# Designing a minibinder for a DUF6973 domain-containing protein

The target is a DUF6973 domain-containing protein from Pseudomonadota.

Target sequence: MDIYDKYKNLKDKEKEFLWSHPIAAADFNSNSSTALSEARKRFSAATLHNGSGDAFRHCFWSAMNARDQGKELAKNFGDAHEDFDGNPTNEKTMDLHNNGVGYEIGSQSPGAPDRHLIIMCTQAWAAGKLVQVNGVNSGDLIYSNSTENYLYGGK

Starting binder sequence: GKELIKLSEEMIDAIKAGDKKKMIELAEKMIELLPKVKSLKNKRDVVAMRVILEVMLEDVEDEKSSKAENKVFIKALKDFIKKLEDEDDDDDDD

Co-folded model of the target and the binder:
């Protein structure tokens, strides 16, 4: 199986990035899997789409990408990832915002292990630096520390 | 809350001493107590500290801690202590 088959589900703009930067794209895709796995460990399943787990996942994914490949390249791929037909405007806005918090965290943390970035993104989430959709697909964006955030994974 | 403050202070000391056995014991106690904390108004701080403690446990099992990583854990614990102390003071303001 060649690298192209491994990434065949990528969107058109992500495929263009892959052709230009195959090593970085491979790293970003691996980081995507790590970020999803970590979000599943720490946040409830109900928050993994548009909730607290999703906000954390985007922050952590983007932090690892910026740590590994620099802020500019990470942002270019992250923007391409979000730029597809059918991506609701509020969800795109949320994801771009949380990615941006992650790029700042990662770019200031060269060589940091994943656990350092996990802690910083979790703290950003608790402090209200991330955004989420209020409730399941309600449309309104709220800060991650909003009192209206009932789907925060509170165990 | 006062028990979690004490455990957090003990954890800071254990991290500074490099006492991995004590760190594991304290983290497990804190994780068990965190869902029972009624004094914190922002429940996201409870979730955040749980995540941090889980990460610490995984780190202790797999690798040597670095001085930079210990500083991150210690700062998080100090911030948590501050929040627990402030919630006691803020009860009168609500």
């Amino acid at each position: 199986m060649d690298i192209y088959d491994k990434y065949k589900n990528l969107k058109d703009k992500e495929k263009e990035f892959l052709w230009s930067h195959p090593i970085a794209a491979a790293d970003f895709n691996s980081n995507s899997s790590t970020a999803l796995s970590e979000a599943r460990k720490r946040f409830s399943a109900a928050t993994l789409h548009n909730g607290s787990g999703d906000a954390f996942r985007h922050c952590f994914w983007s932090a690892m990408n910026a740590r590994d490949q620099g802020k500019e390249l990470a942002k270019n791929f992250g923007d391409a990832h979000e730029d597809f037909d059918g991506n609701p405007t509020n969800e795109k806005t949320m994801d771009l915002h949380n990615n941006g918090v992650g790029y700042e965290i990662g770019s200031q943390s060269p060589g940091a292990p994943d656990r350092h970035l996990i802690i910083m993104c979790t703290q950003a989430w608790a402090a209200g630096k991330l955004v989420q959709v209020n409730g399941v697909n309600s449309g309104d964006l709220i800060y991650s520390n909003s009192t209206e955030n009932y789907l925060y994974g509170g165990k | 809350g006062k028990e979690l403050i004490k455990l957090s202070e003990e954890m800071i000391d254990a991290i500074k001493a490099g006492d991995k056995k004590k760190m594991i014991e304290l983290a497990e106690k804190m994780i068990e107590l965190l869902p029972k904390v009624k004094s914190l108004k922002n429940k996201r701080d409870v979730v955040a500290m749980r995540v941090i403690l889980e990460v610490m446990l995984e780190d202790v099992e797999d690798e040597k801690s670095s001085k930079a990583e210990n500083k991150v854990f210690i700062k998080a614990l100090k911030d948590f202590i501050k929040k627990l102390e402030d919630e006691d003071d803020d009860d009168d303001d609500d």

Every structure here, and every gain, loss or tie in binding, is a computational estimate rather than a measurement.

## Helix 3 and its neighbor

M56→L/D59→S, in the binder's helix 3, is predicted to favor binding. S59 still lies against target R115 but gives up the aspartate's salt bridge, while binder D62 comes into contact with that arginine, perhaps compensating. Position 56 has no lasting target contact either way, so the gain has no clear source. This becomes the working design.

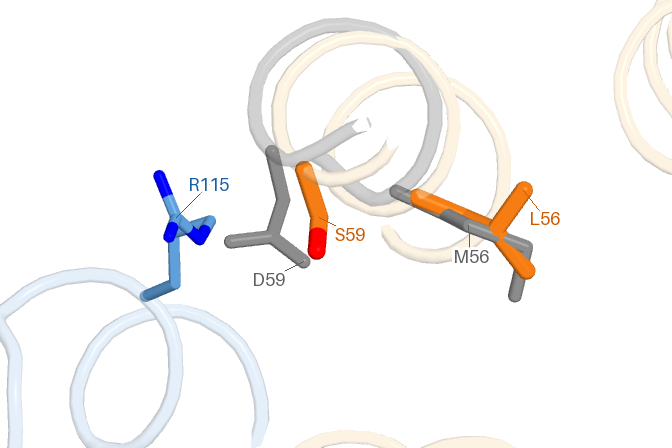
D59→S and M56→L near target R115, with old side chains in gray, new ones in orange and target residues in blue. Here and below, any dashes link polar atoms that lie close in one sampled model; the text follows the consensus of the predictions, so the two can differ.

The short version for V51→G/E58→P: likely much worse binding. In helix 3, V51 rested against target R42 and T122, and E58 formed salt bridges with target K41 and R42. Now the binder cannot be placed reliably. Glycine and proline both tend to destabilize helices, so the damage may extend beyond the lost side chains. Neither is kept.

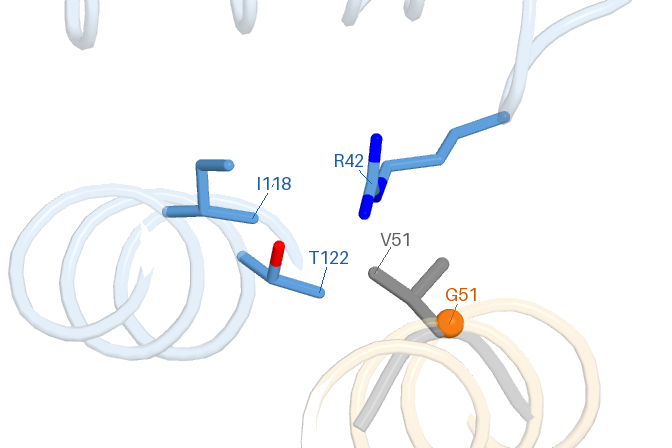
V51→G with target R42, I118 and T122.

Set against the working design, E69→Q/V72→M/A76→V in helix 4 is predicted to be about equivalent. Q69 trades a salt bridge with target R115 for contact with H116. M72 keeps target H116 and I119 and reaches M120, while V76 only grazes the target. Binder N42 loses its hydrogen bond to the target's A126 backbone. Gains and losses may cancel, and the working design stands.

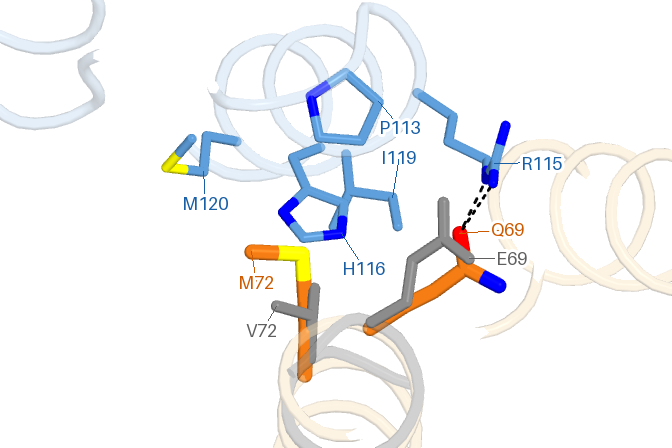
V72→M and E69→Q with target P113, R115, H116, I119 and M120.

Within helix 3, V47→I/E54→W sharply decreases the binder's predicted affinity. I47 keeps target W125 and adds Y152 and G154. W54, however, merely brushes target K155, where the glutamate had paired with target R42. That lost charge pair is the likelier culprit, and both changes are dropped.

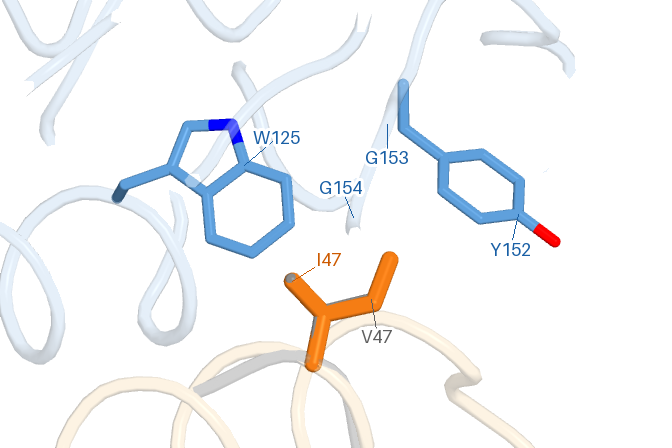
V47→I with target W125, Y152, G153 and G154.

V51→H/A76→Q probably leaves the binder holding the target less tightly. H51 retains target R42 and T122, adds F43 and hydrogen-bonds to the R42 backbone. Q76 hydrogen-bonds to target Q123, and binder R44 to the S146 backbone. Yet binder E54 loses its salt bridge with R42, suggesting that new contacts do not make up for disturbing this one. The design is set aside.

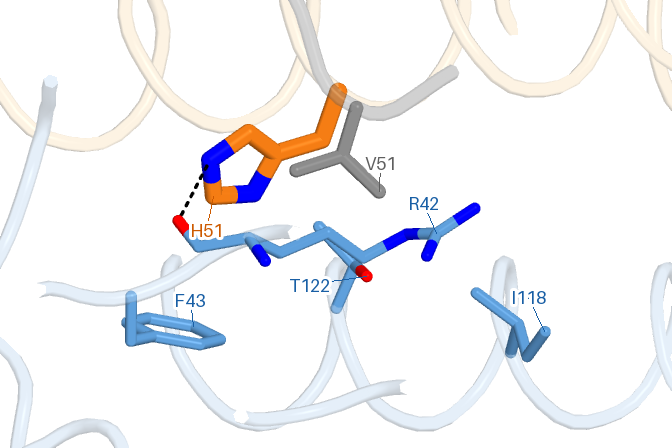
V51→H with target R42, F43, I118 and T122.

## Around target R115, H116 and I119

Predicted affinity following I52→V/D62→G, both in helix 3, is about unchanged. The smaller valine still reaches target I119, while glycine gives up the salt bridge D62 made with target R115. That bridge seems dispensable, perhaps because binder E69 also pairs with the arginine. The working design stays.

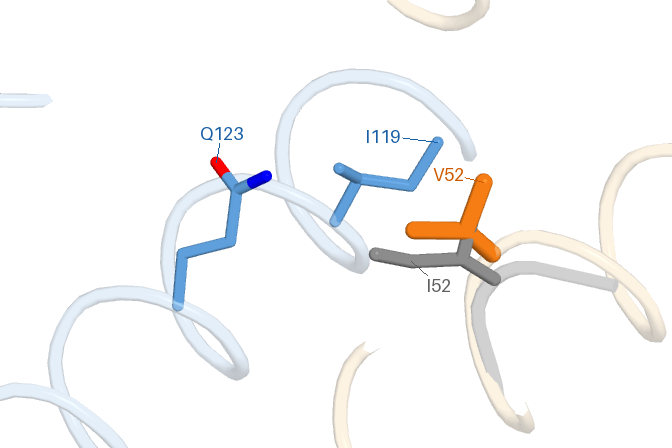
I52→V with target I119 and Q123.

D45→S/E69→R is expected to disfavor binding. S45, in helix 3, loses only a faint contact with target A126, and binder N42 loses its hydrogen bond there. R69 replaces a salt bridge to target R115 with glancing contacts to R115 and H116. Since neutral glutamine was tolerated at 69, repulsion between the arginines is a plausible explanation. Neither change is retained.

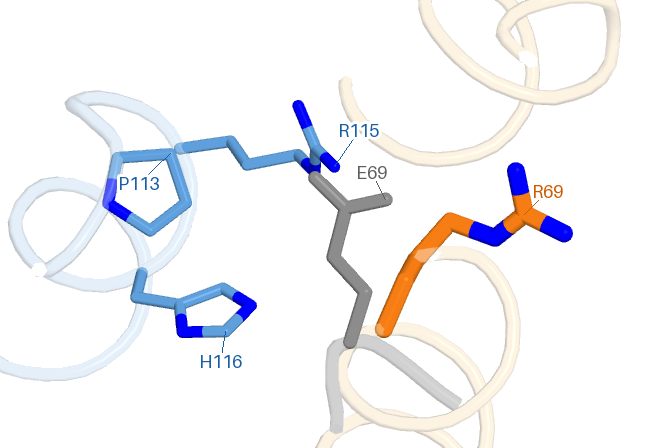
E69→R with target P113, R115 and H116.

For E54→K/V55→I in helix 3, the forecast is much worse binding. K54 abandons target R42 and hydrogen-bonds to the K155 backbone. I55 adds target R42 and I118 to the valine's R115 and I119, while binder D62 leaves R115. The charge reversal beside R42 looks costly, though crowding by isoleucine may contribute. The working design is unchanged.

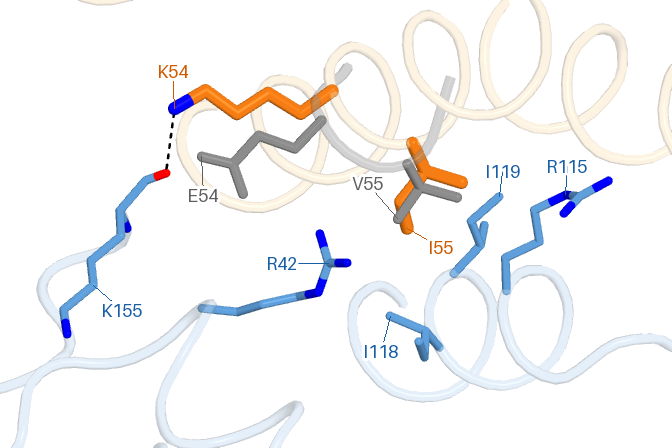
V55→I and E54→K with target R42, R115, I118, I119 and K155.

Compared with the working design, A68→R/V72→L in helix 4 is predicted to bind better. R68 reaches target H116, which alanine did not, and L72 keeps the valine's partners, H116 and I119. Elsewhere, binder V47 gains target G154 and binder N42 loses its bond to A126. The longer side chains may cover H116 more fully, though their contributions cannot be separated. Both join the working design.

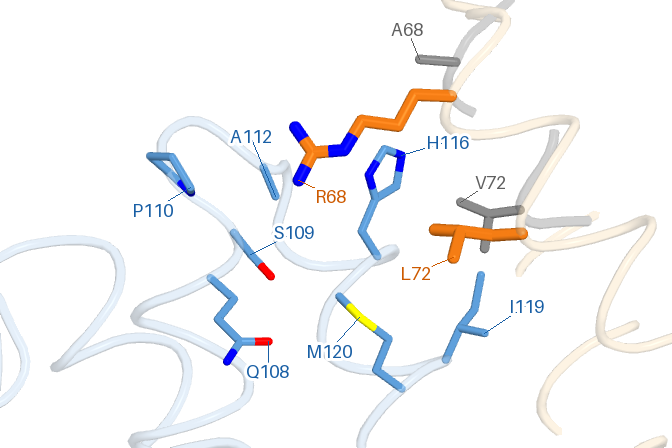
V72→L and A68→R with target Q108, S109, P110, A112, H116, I119 and M120.

## Along helix 3, from target W125 to R115

E28→K/R44→N/M49→E does not appreciably alter the computed affinity. Positions 28, in helix 2, and 49, in helix 3, stay clear of the target. N44, also in helix 3, keeps target W125, exchanges N145 and Y152 for A126, and shifts its hydrogen bond from the S146 backbone to that of S144. It looks like an even trade, and none of these changes is carried forward.

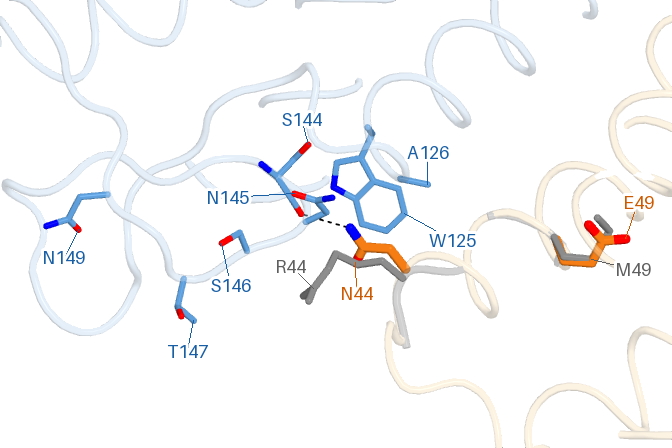
R44→N and M49→E with target W125, A126, S144, N145, S146, T147 and N149.

In all likelihood, V51→S/V55→M leaves the binder far less tightly bound. S51 hydrogen-bonds to target R42 but loses T122, and M55 adds target I118. Meanwhile binder E54 and E58 lose their salt bridges with R42, and E58 also loses target K41. The valines may hold helix 3 where those charges can pair, and both remain in the working design.

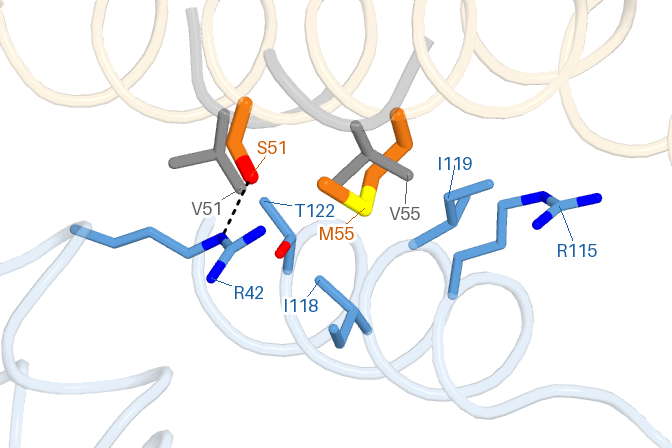
V55→M and V51→S with target R42, R115, I118, I119 and T122.

Modelled affinity after V55→W/E69→Y is far lower. The binder adopts a different pose: W55 meets target I3 and L18 instead of R115 and I119, and Y69 meets target I3 and Y4 instead of R115 and H116. The original site may lack room for these large rings. The design is discarded.

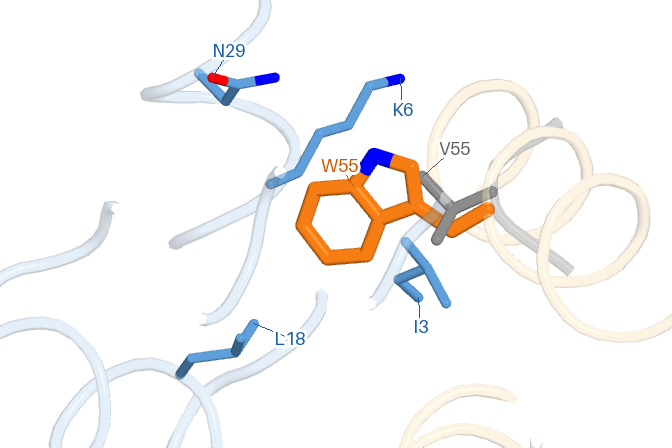
V55→W with target I3, K6, L18 and N29, the old binder laid onto the new pose.

## Helix 4, the preceding loop and the flanks of helix 3

R44→N/K64→E/E69→T is predicted to favor binding. N44 repeats its earlier contacts with target W125, A126 and S144. In the loop, K64 had only skimmed the like-charged target R115; E64 now forms a salt bridge with it. T69 gives up that role and hydrogen-bonds to target H116. Binder N42 and R68 gain hydrogen bonds to the A126 and P110 backbones, respectively, although binder E58 sits close to the like-charged target E38.

Because N44 appeared earlier in a neutral design, the rearrangement around R115 and H116 is the more tempting explanation, but it is not isolated. All three changes enter the working design.

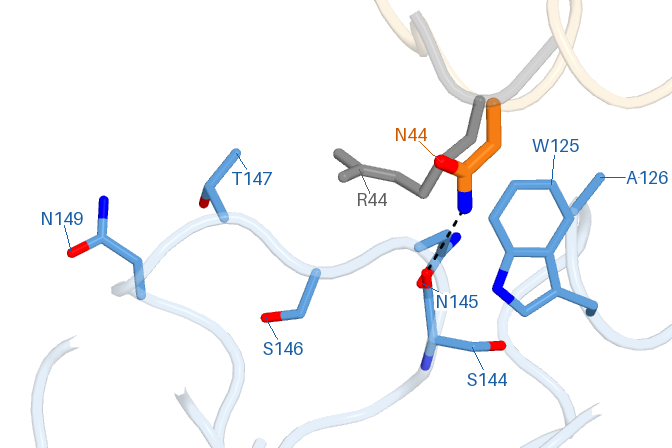
R44→N with target W125, A126, S144, N145, S146, T147 and N149.

In brief, R68→H/L72→E/F73→Y in helix 4 likely means worse binding. H68 loses target P110 and A112 and hardly reaches H116. E72 and Y73 keep their partners but bring polar groups, one charged, against the hydrophobic target I119, which may be unfavorable. The bonds from binder E64 to R115 and binder T69 to H116 also disappear. None of the changes is kept.

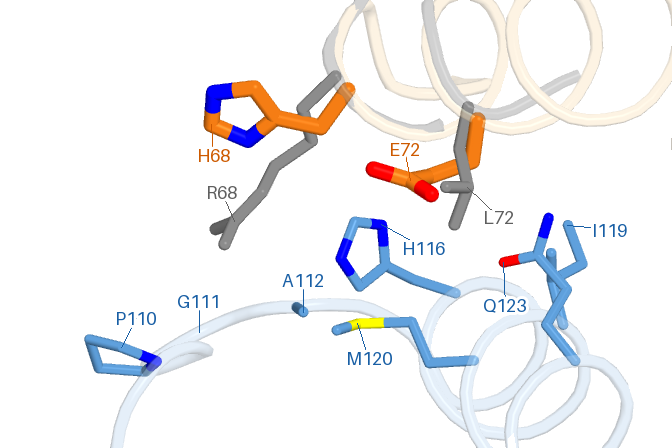
L72→E and R68→H with target P110, G111, A112, H116, I119, M120 and Q123.

Relative to the working design, R50→K/F73→A is computed to be roughly equivalent. K50, in helix 3, hydrogen-bonds to the backbone of target K155 instead of R42. A73 loses target I119, while binder K43 gains target Y152. Neither original contact seems essential, perhaps because other binder residues still cover R42 and I119. The working design stands.

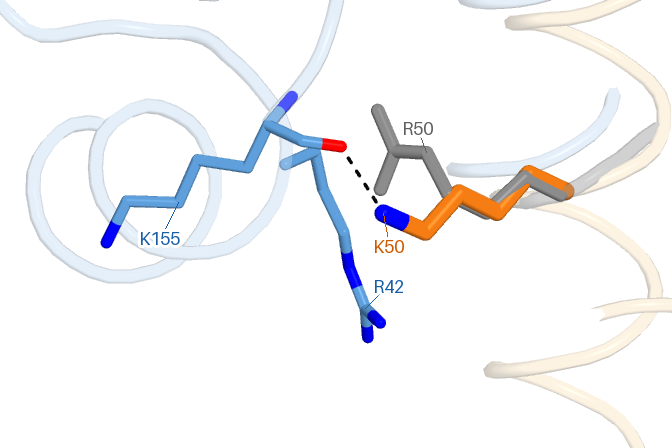
R50→K with target R42 and K155.

D62→M/L72→I makes little difference to the predicted affinity. M62 loses the salt bridge with target R115, as glycine did, and I72 keeps target H116 and I119. Binder R68 lets go of target P110 and A112, but binder T69 gains a hydrogen bond to R115 and binder E58 is no longer close to target E38. These shifts may offset one another, and neither change is adopted.

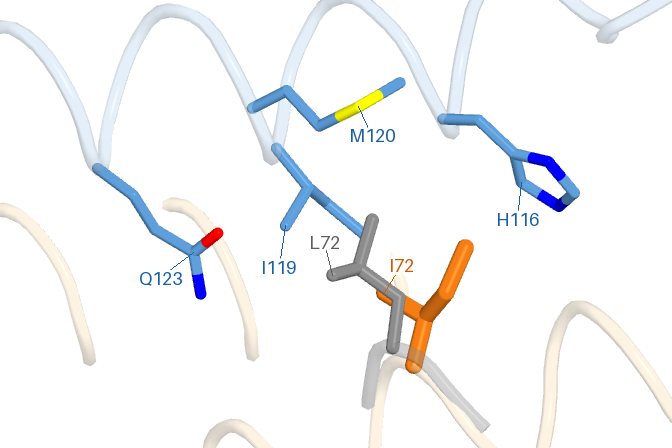
L72→I with target H116, I119, M120 and Q123.

R68→Y/L72→V probably loosens the binder's hold. Y68 keeps the hydrogen bond to the target's P110 backbone and lies along G111, A112 and P113, but leaves H116. V72 retains H116 and I119. Binder S65 gains a hydrogen bond to target R115, while the E64 salt bridge and T69's hydrogen bond to H116 are lost. Poorer coverage of H116 may be responsible, and the working design stays.

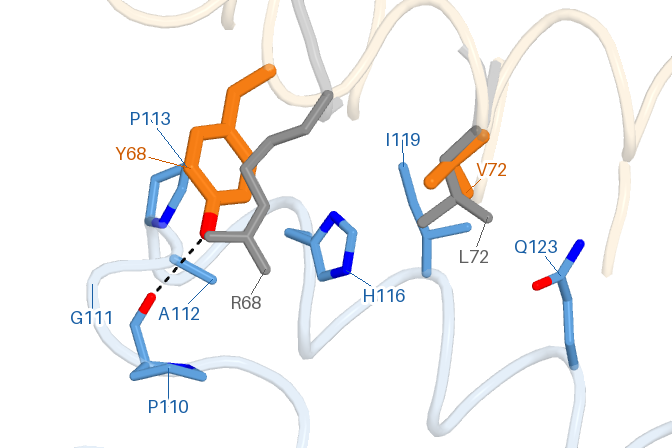
R68→Y and L72→V with target P110, G111, A112, P113, H116, I119 and Q123.

## What the target wants

The best design carries R44→N/M56→L/D59→S/K64→E/A68→R/E69→T/V72→L. It is predicted to bind far better than the starting binder, with a confidently modelled interface.

Final binder sequence: GKELIKLSEEMIDAIKAGDKKKMIELAEKMIELLPKVKSLKNKNDVVAMRVILEVLLESVEDEESSKRTNKLFIKALKDFIKKLEDEDDDDDDD

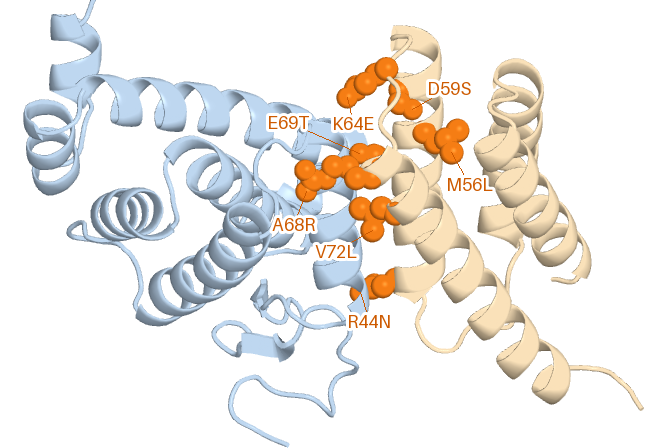
The final complex, with the target in pale blue, the binder in pale orange and side chains that differ from the start as orange spheres.

Since changes always come in groups, the preferences at individual positions are inferences. In helix 3, the predictions favor compact valines at binder positions 51 and 55, the first against target R42 and T122 and the second against R115 and I119. They also favor acidic residues at 54 and 58, facing target R42 and, for 58, K41. Every design that alters one of these four positions is predicted to bind worse, usually by a wide margin.

Around helix 4, the predictions favor an acidic partner for target R115, supplied by binder E64. They favor R68 spanning target P110, A112 and H116, a small polar T69 bonding to H116, and leucine or isoleucine at 72 against H116 and I119. At the other end, binder N44 and V47 cover target W125, although arginine also serves at 44. Binder positions 50, 52, 62 and 73 appear more forgiving.

The predictions argue against glycine or proline in the middle of helix 3, bulky or polar replacements for the central valines, positive charge at 54 or 69, and an acid at 72. Extra contacts offer little protection when a design loses its salt bridges to target R42.